# Side-chain changes in a minibinder against an Fe-S oxidoreductase

The target is an Fe-S oxidoreductase from Thermodesulfobacteriota, possibly just one domain of it.

Target sequence: MSKKLFECKRCGFCCQGESTVSLSSDEQKSIAAFLGLSISRFLEHYTVNKGSHIEMKIVNGHCIFYDEKNKLCQIHPVKPFRCRQWPLHPSILKDKDSFEIIRASCPGFAKEATWEEIKTLVKKHEFT

Starting binder, 63 residues: NYDPRKFVRFVDYLLEDGRIPSSRPVAAIGVRYARSARARELVREALRRLGFVDQFERELARQ

Predicted complex (target, then binder):
Amino acid sequence: MSKKLFECKRCGFCCQGESTVSLSSDEQKSIAAFLGLSISRFLEHYTVNKGSHIEMKIVNGHCIFYDEKNKLCQIHPVKPFRCRQWPLHPSILKDKDSFEIIRASCPGFAKEATWEEIKTLVKKHEFT
Amino acid sequence: NYDPRKFVRFVDYLLEDGRIPSSRPVAAIGVRYARSARARELVREALRRLGFVDQFERELARQ
């Protein structure tokens, strides 16, 4: 059995801040459908148009879909690509310091996972 | 080792790739590298390039 190198621990930290991630048209449709909403209602109630892109709203310092009490993303099954990818960011491929920086911020990395093992996982994400 | 230049280089990679995560994880990481007045200024300037200075100030205040 391969050892699991990364598993989200649902700490909620990556859902917090003053901005979220850009949503593609397909992601907008998928989230709206998951919520049982028309596209126009989804866009009106859950997003902001930043001009060059559309992103999810921030409320009380976190993504509008983050359930702070239960520490879960309310749209977990249809999370945007950029939310699914973090913290397995391509900067890990650039040097080990970036890997150590990111690992220190996220409890989801297995304690024994090596940089080489995580690089392989990141490459898989980038090329599949 | 919390050399602020490692954090500056990390921010360079984020900007180069263009996939910027939510602001709090990055700003909170920056606080770990802001261990002196000089380091804090280097980290703040890097985070300004991402637009995350306000978040950084909030994370500093949480210490």

The site on the target combines helices and loops. It offers nonpolar surface at F13, C14, V21, W86, I101 and I102, and accessible backbone along the loop from Q16 to S22. Its charges include the acidic E18, D95 and D97 and the basic R82 and K94. The binder meets this surface with its first, second and fourth helices and the loop joining the first two.

All structures and outcomes here come from prediction, not from measurement. Each step mutates the running best, initially the starting binder, and is compared with it.

## Step 1: A to M at position 28

Changing A to M at position 28, in the second helix, is predicted to be harmless but no help. Alanine already rests against target F13, and the longer methionine finds no additional partner. Elsewhere, binder E16 loses its salt bridge to target K94. The running best keeps A28.

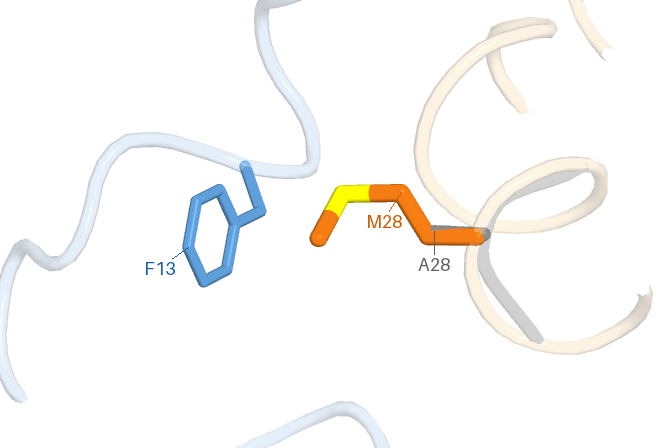
A to M at position 28 beside target F13, with the old side chain gray, the new one orange and target residues blue. These views use one predicted model apiece and draw its polar contacts as dashes; the description keeps to bonds found in a majority of the models.

## Step 2: K to S at position 6

K to S at position 6, in the first helix, leaves predicted binding about the same. Lysine forms a salt bridge with target D97, while serine stays in contact through a hydrogen bond, which may be adequate compensation. K6 stays.

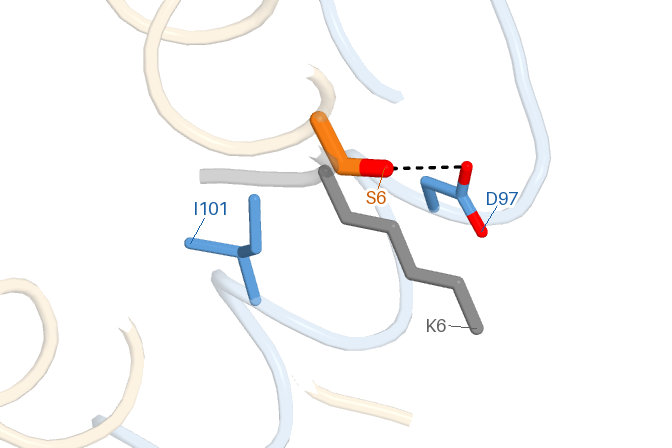
K to S at position 6, with target D97 and I101.

## Step 3: D to E at position 17, S to P at position 22

Together, D to E at position 17 and S to P at position 22 are predicted to boost binding. In the first helix, E17 keeps the contacts with target H89 and P90 and adds a salt bridge to R82. In the binder's loop, position 22 trades a hydrogen bond to the backbone of target C14 for a proline ring nestled against C14, V21 and W86. Proline plausibly suits this nonpolar patch and stiffens the loop, though this step alone cannot divide the credit. Both mutations enter the running best.

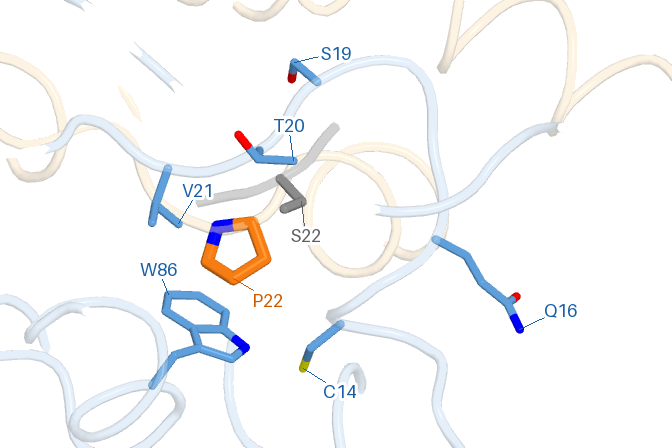
S to P at position 22, with target residues including C14, V21 and W86.

## Step 4: E to D at position 17

Reverting E to D at position 17 is expected to help, and is carried forward. The shorter acid keeps the salt bridge to target R82 while easing off H89 and P90. Binder L14 now touches target W86, and the backbone of binder I20 hydrogen-bonds to target S22, suggesting a better-seated loop. The running best now differs from the start only by P22, so the proline is computed to be favorable in its own right.

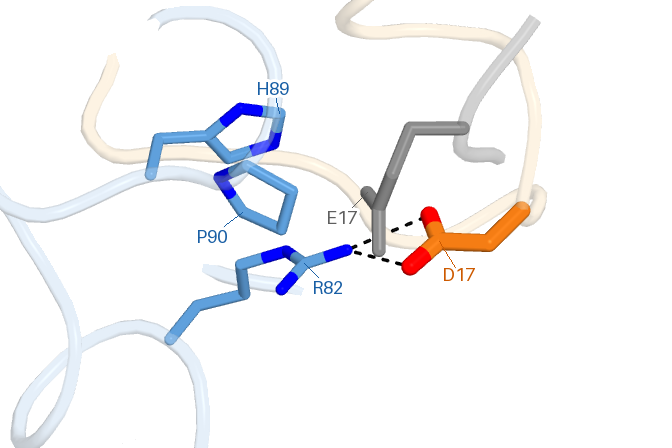
E to D at position 17, with target R82, H89 and P90.

## Step 5: Q to E at position 55

With Q to E at position 55, in the fourth helix, the design is predicted to bind more weakly. Both residues touch target G17 and hydrogen-bond to the backbone of target E18, but glutamate brings a negative charge close to that residue's carboxylate. Repulsion is the likely cost, and Q55 is retained.

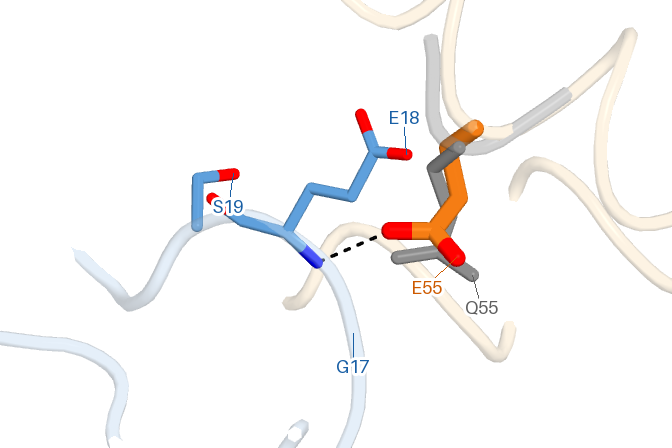
Q to E at position 55, with target G17, E18 and S19.

## Step 6: F to Y at position 7, P to I at position 22

Pairing F to Y at position 7 with P to I at position 22 is predicted to be very harmful. In the running best, F7 in the first helix only grazes target I101, whereas P22 fits against target C14, V21 and W86. The variant cannot be placed reliably on the target, so there are no new contacts to read. Losing the proline's shape is a reasonable suspicion, but the tyrosine could also contribute. Neither is kept.

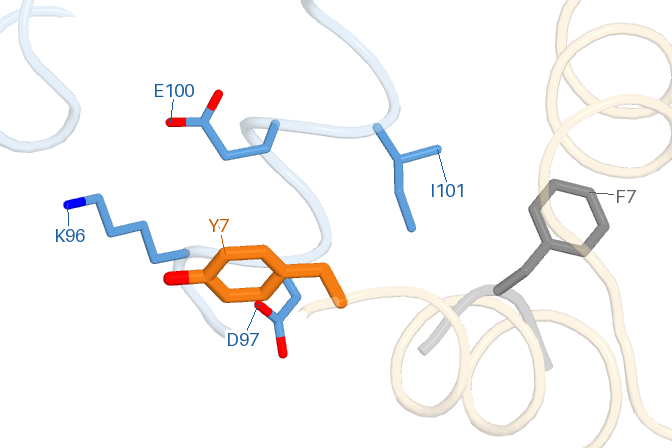
F to Y at position 7, overlaid on the earlier design's pose near target K96, D97, E100 and I101.

## Step 7: D to R at position 54, Q to S at position 55

The combination of D to R at position 54 and Q to S at position 55 is computed to be favorable and becomes the running best. D54 has no stable partner, whereas arginine lies along target E18 and forms a salt bridge with it. Serine gives up the contact with target G17 but preserves the hydrogen bond to the E18 backbone. Better charge matching by the fourth helix probably matters, although neither mutation is tested alone.

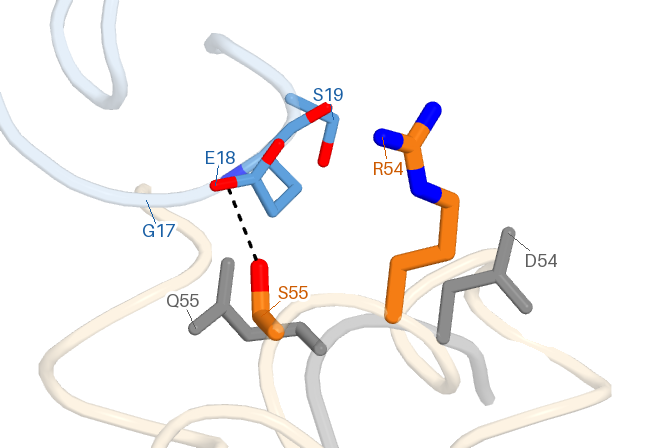
D to R at position 54 and Q to S at position 55, with target G17, E18 and S19.

## Step 8: Y to F at position 33, E to R at position 59

Y to F at position 33 with E to R at position 59 is expected to hurt badly, and both are dropped. Y33, in the second helix, leans on target I101, while E59, in the fourth, makes no lasting target contact. No dependable bound arrangement emerges for the variant, and the old contacts do not explain so large a loss.

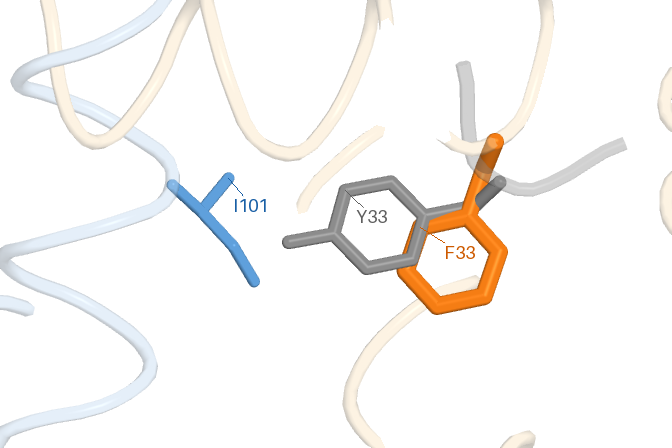
Y to F at position 33, overlaid on the earlier design's pose beside target I101.

## Step 9: R to E at position 9, I to V at position 29

Mutating R to E at position 9 and I to V at position 29 is predicted to diminish binding sharply. From the first helix, R9 forms salt bridges to target D95 and D97. Glutamate loses both and puts a like charge near D95. In the second helix, valine keeps isoleucine's contacts with target A104 and S105 and also touches I101. The charge reversal therefore looks the likelier cause. The running best is unchanged.

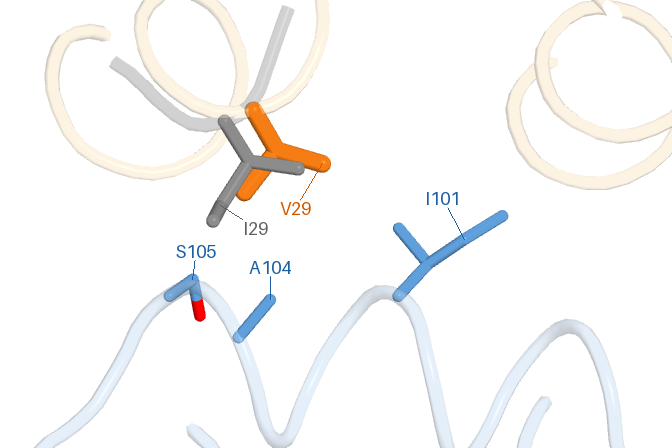
I to V at position 29, with target I101, A104 and S105.

## Step 10: R to W at position 9

R to W at position 9 is computed to be unfavorable. Tryptophan forfeits the salt bridges to target D95 and D97 and finds no consistent contact in return. Since no negative charge is introduced, this suggests that the arginine's attraction is valuable in itself. R9 stays.

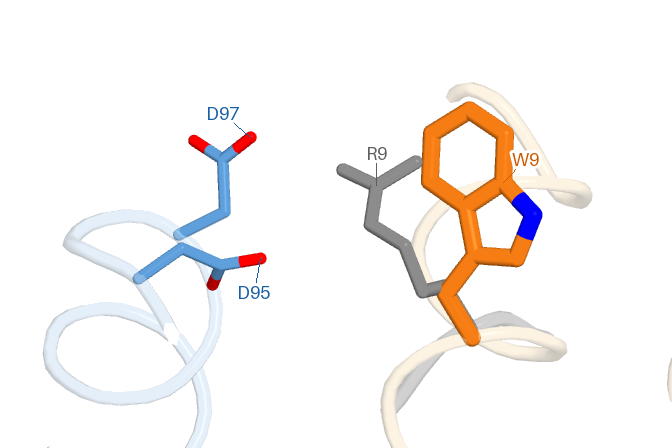
R to W at position 9, with target D95 and D97.

## Step 11: K to R at position 6, P to W at position 25

The variant with K to R at position 6 and P to W at position 25 is predicted to bind far more weakly and is set aside. R6 keeps the salt bridge to target D97 and adds one to E100. In the second helix, W25 retains proline's contacts with target F13, C14 and W86, reaches P87, S105 and C106, and hydrogen-bonds to the S105 backbone.

These added contacts do not account for the loss. One possibility is that the bulky indole shifts how the binder sits, which would fit the loss of a backbone hydrogen bond between binder I20 and target S22.

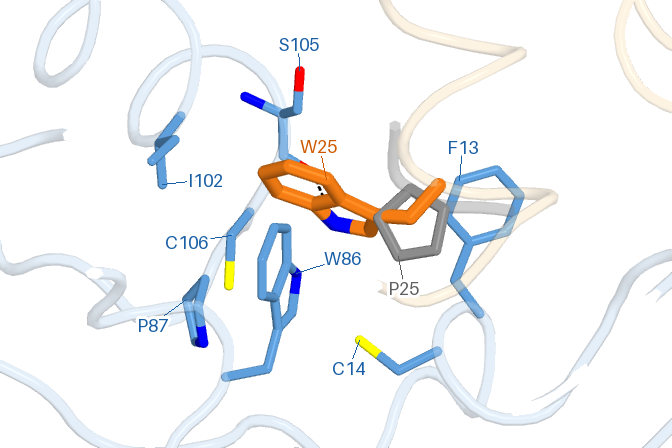
P to W at position 25, with target residues including F13, C14, W86 and S105.

## Step 12: I to Q at position 20, S to E at position 55

I to Q at position 20 together with S to E at position 55 is predicted to be harmful. In the loop, I20 lies against target S22 and H53 and pairs backbone to backbone with S22. Glutamine loses that packing and pairing, though it hydrogen-bonds to target T20, S22, H53 and E55. The binder's new glutamate keeps the bond to the backbone of target E18 but again sets an acid beside an acid. Either mutation could be responsible, and neither is carried forward.

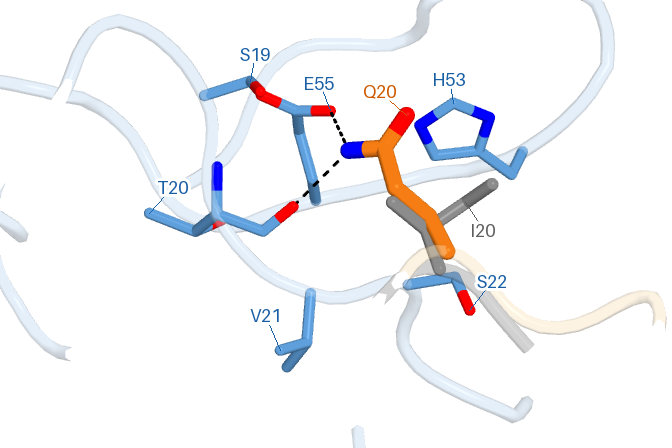
I to Q at position 20, with target residues including T20, S22, H53 and E55.

## Step 13: V to F at position 26

On its own, V to F at position 26 is computed to be strongly unfavorable. This second-helix valine touches target W86, and phenylalanine extends to I101 and S105 as well. Meanwhile, the backbone of binder I20 loses its hydrogen bonds to target S22. The ring probably needs more room than is available and displaces the loop. V26 remains.

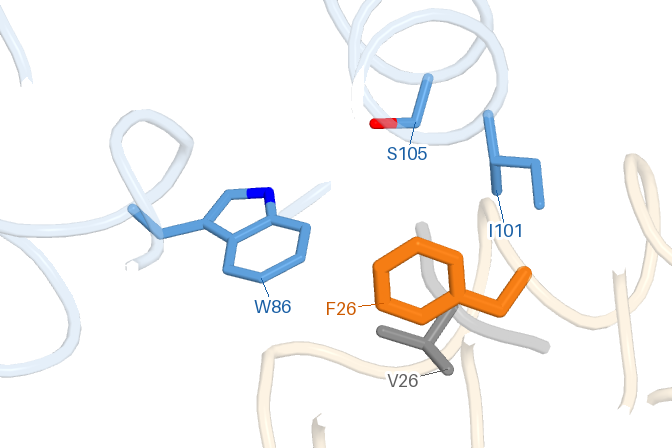
V to F at position 26, with target W86, I101 and S105.

## Step 14: F to R at position 10

F to R at position 10 is expected to hurt severely. From the first helix, F10 sits among target S91, S98, I101 and I102, and with arginine the binder has no trustworthy placement. Burying a charge against the two isoleucines would presumably be costly, as would losing the ring's packing. The running best keeps F10.

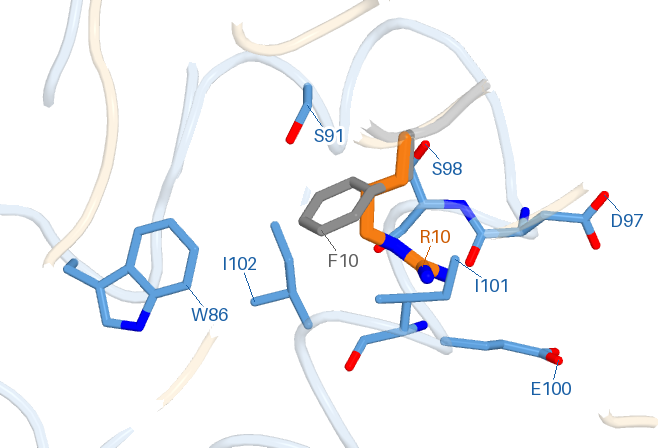
F to R at position 10, overlaid on the earlier design's pose near target S91, S98, I101 and I102.

## Step 15: I to H at position 20

Changing I to H at position 20 is predicted to diminish binding, so I20 stays. Histidine preserves the backbone hydrogen bonds to target S22 and the contact with H53, but replaces packing against S22 with another hydrogen bond. Alongside the glutamine variant, this suggests that nonpolar fit is worth more here than extra polar contacts.

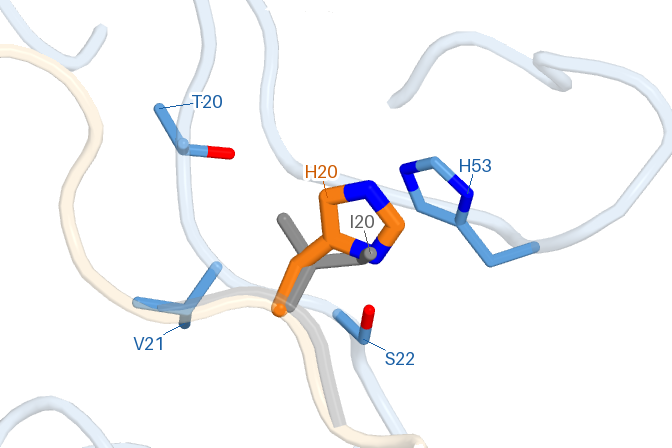
I to H at position 20, with target T20, V21, S22 and H53.

## Step 16: R to G at position 19

With R to G at position 19, the design is predicted to bind more tightly and becomes the running best. This loop arginine lies against target F81 and R82, bringing positive charges together, whereas glycine only brushes target S22 and R82. The backbone of binder G18 gains a hydrogen bond to target R82, while binder D17 and I29 pick up target P90 and I101, respectively. Relief of repulsion is a likely explanation, perhaps aided by glycine's backbone freedom.

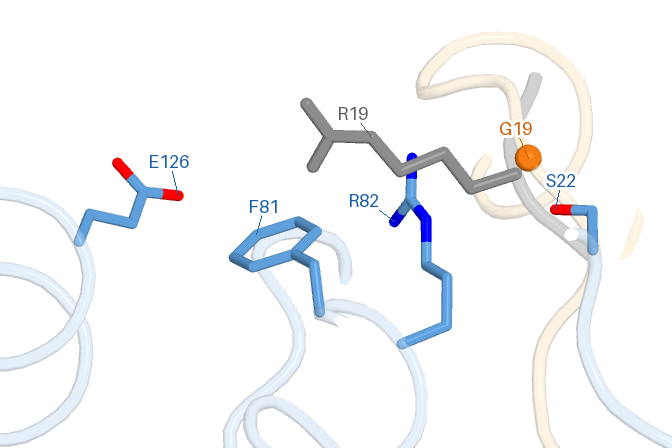
R to G at position 19, with target S22, F81, R82 and E126.

## Step 17: S to A at position 23, P to A at position 25

Two second-helix mutations, S to A at position 23 and P to A at position 25, are together expected to hurt. A23 still touches target S19 but lacks the hydroxyl to bond with its backbone. A25 holds on to target W86 and loses F13 and C14. Either loss could matter, and the pair is not kept.

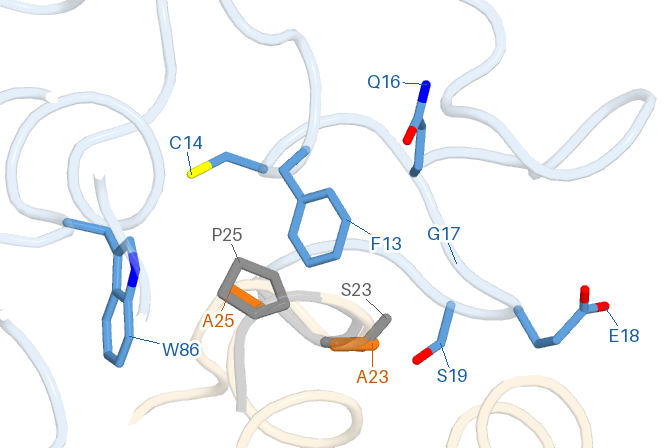
S to A at position 23 and P to A at position 25, with target residues including F13, C14, S19 and W86.

## Step 18: P to A at position 25, R to D at position 54

P to A at position 25 combined with R to D at position 54 is predicted to be harmful. Alanine again loses target F13 and C14, and D54 touches target E18 without arginine's salt bridge. Reduced packing and mismatched charge are both plausible causes, and this step cannot separate them. The running best stands.

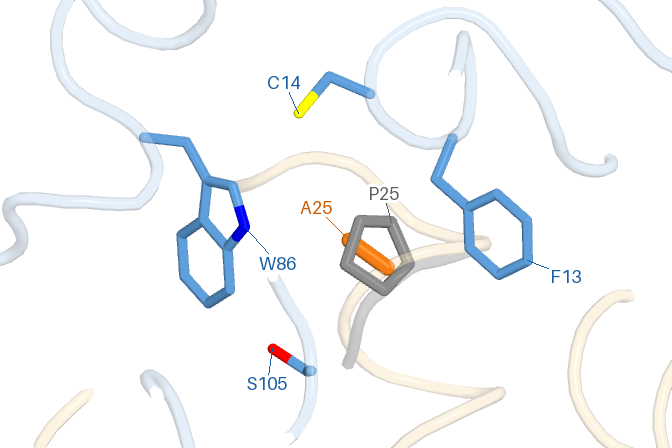
P to A at position 25, with target F13, C14, W86 and S105.

## The resulting design

The best design overall is the one from step 16, which is predicted to bind far more tightly than the start and has a confidently modelled interface. It carries R to G at position 19, S to P at position 22, D to R at position 54 and Q to S at position 55.

Final sequence: NYDPRKFVRFVDYLLEDGGIPPSRPVAAIGVRYARSARARELVREALRRLGFVRSFERELARQ

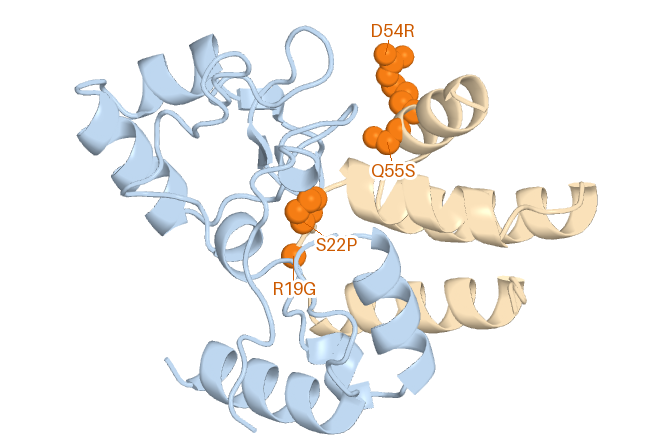
The whole final complex, with the target pale blue, the binder pale orange and side chains that differ from the start as orange spheres.

## What this target wants from a binder

The predictions favor nonpolar side chains of the right size: an aromatic F10 against target I101 and I102, I20 against target S22 and H53, and the compact P22, P25 and V26 around target W86. Support for P25 is less direct, since it changes only alongside other mutations.

They also favor locally matched charges. Binder R9 pairs with target D95 and D97, binder R54 and R58 with target E18, and the short acid D17 with target R82. Glycine does better than arginine at binder position 19, and a neutral polar residue suits position 55. Positions 6 and 28 tolerate serine and methionine, respectively.

The predictions argue against acids at binder positions 9 and 55, arginine at 10 or 19, polar replacements at 20, and large aromatic rings at 26 and probably 25. Such rings touch more of the target, but the modelled complex fares better with compact residues and with the binder's loop backbone still bonded to target S22.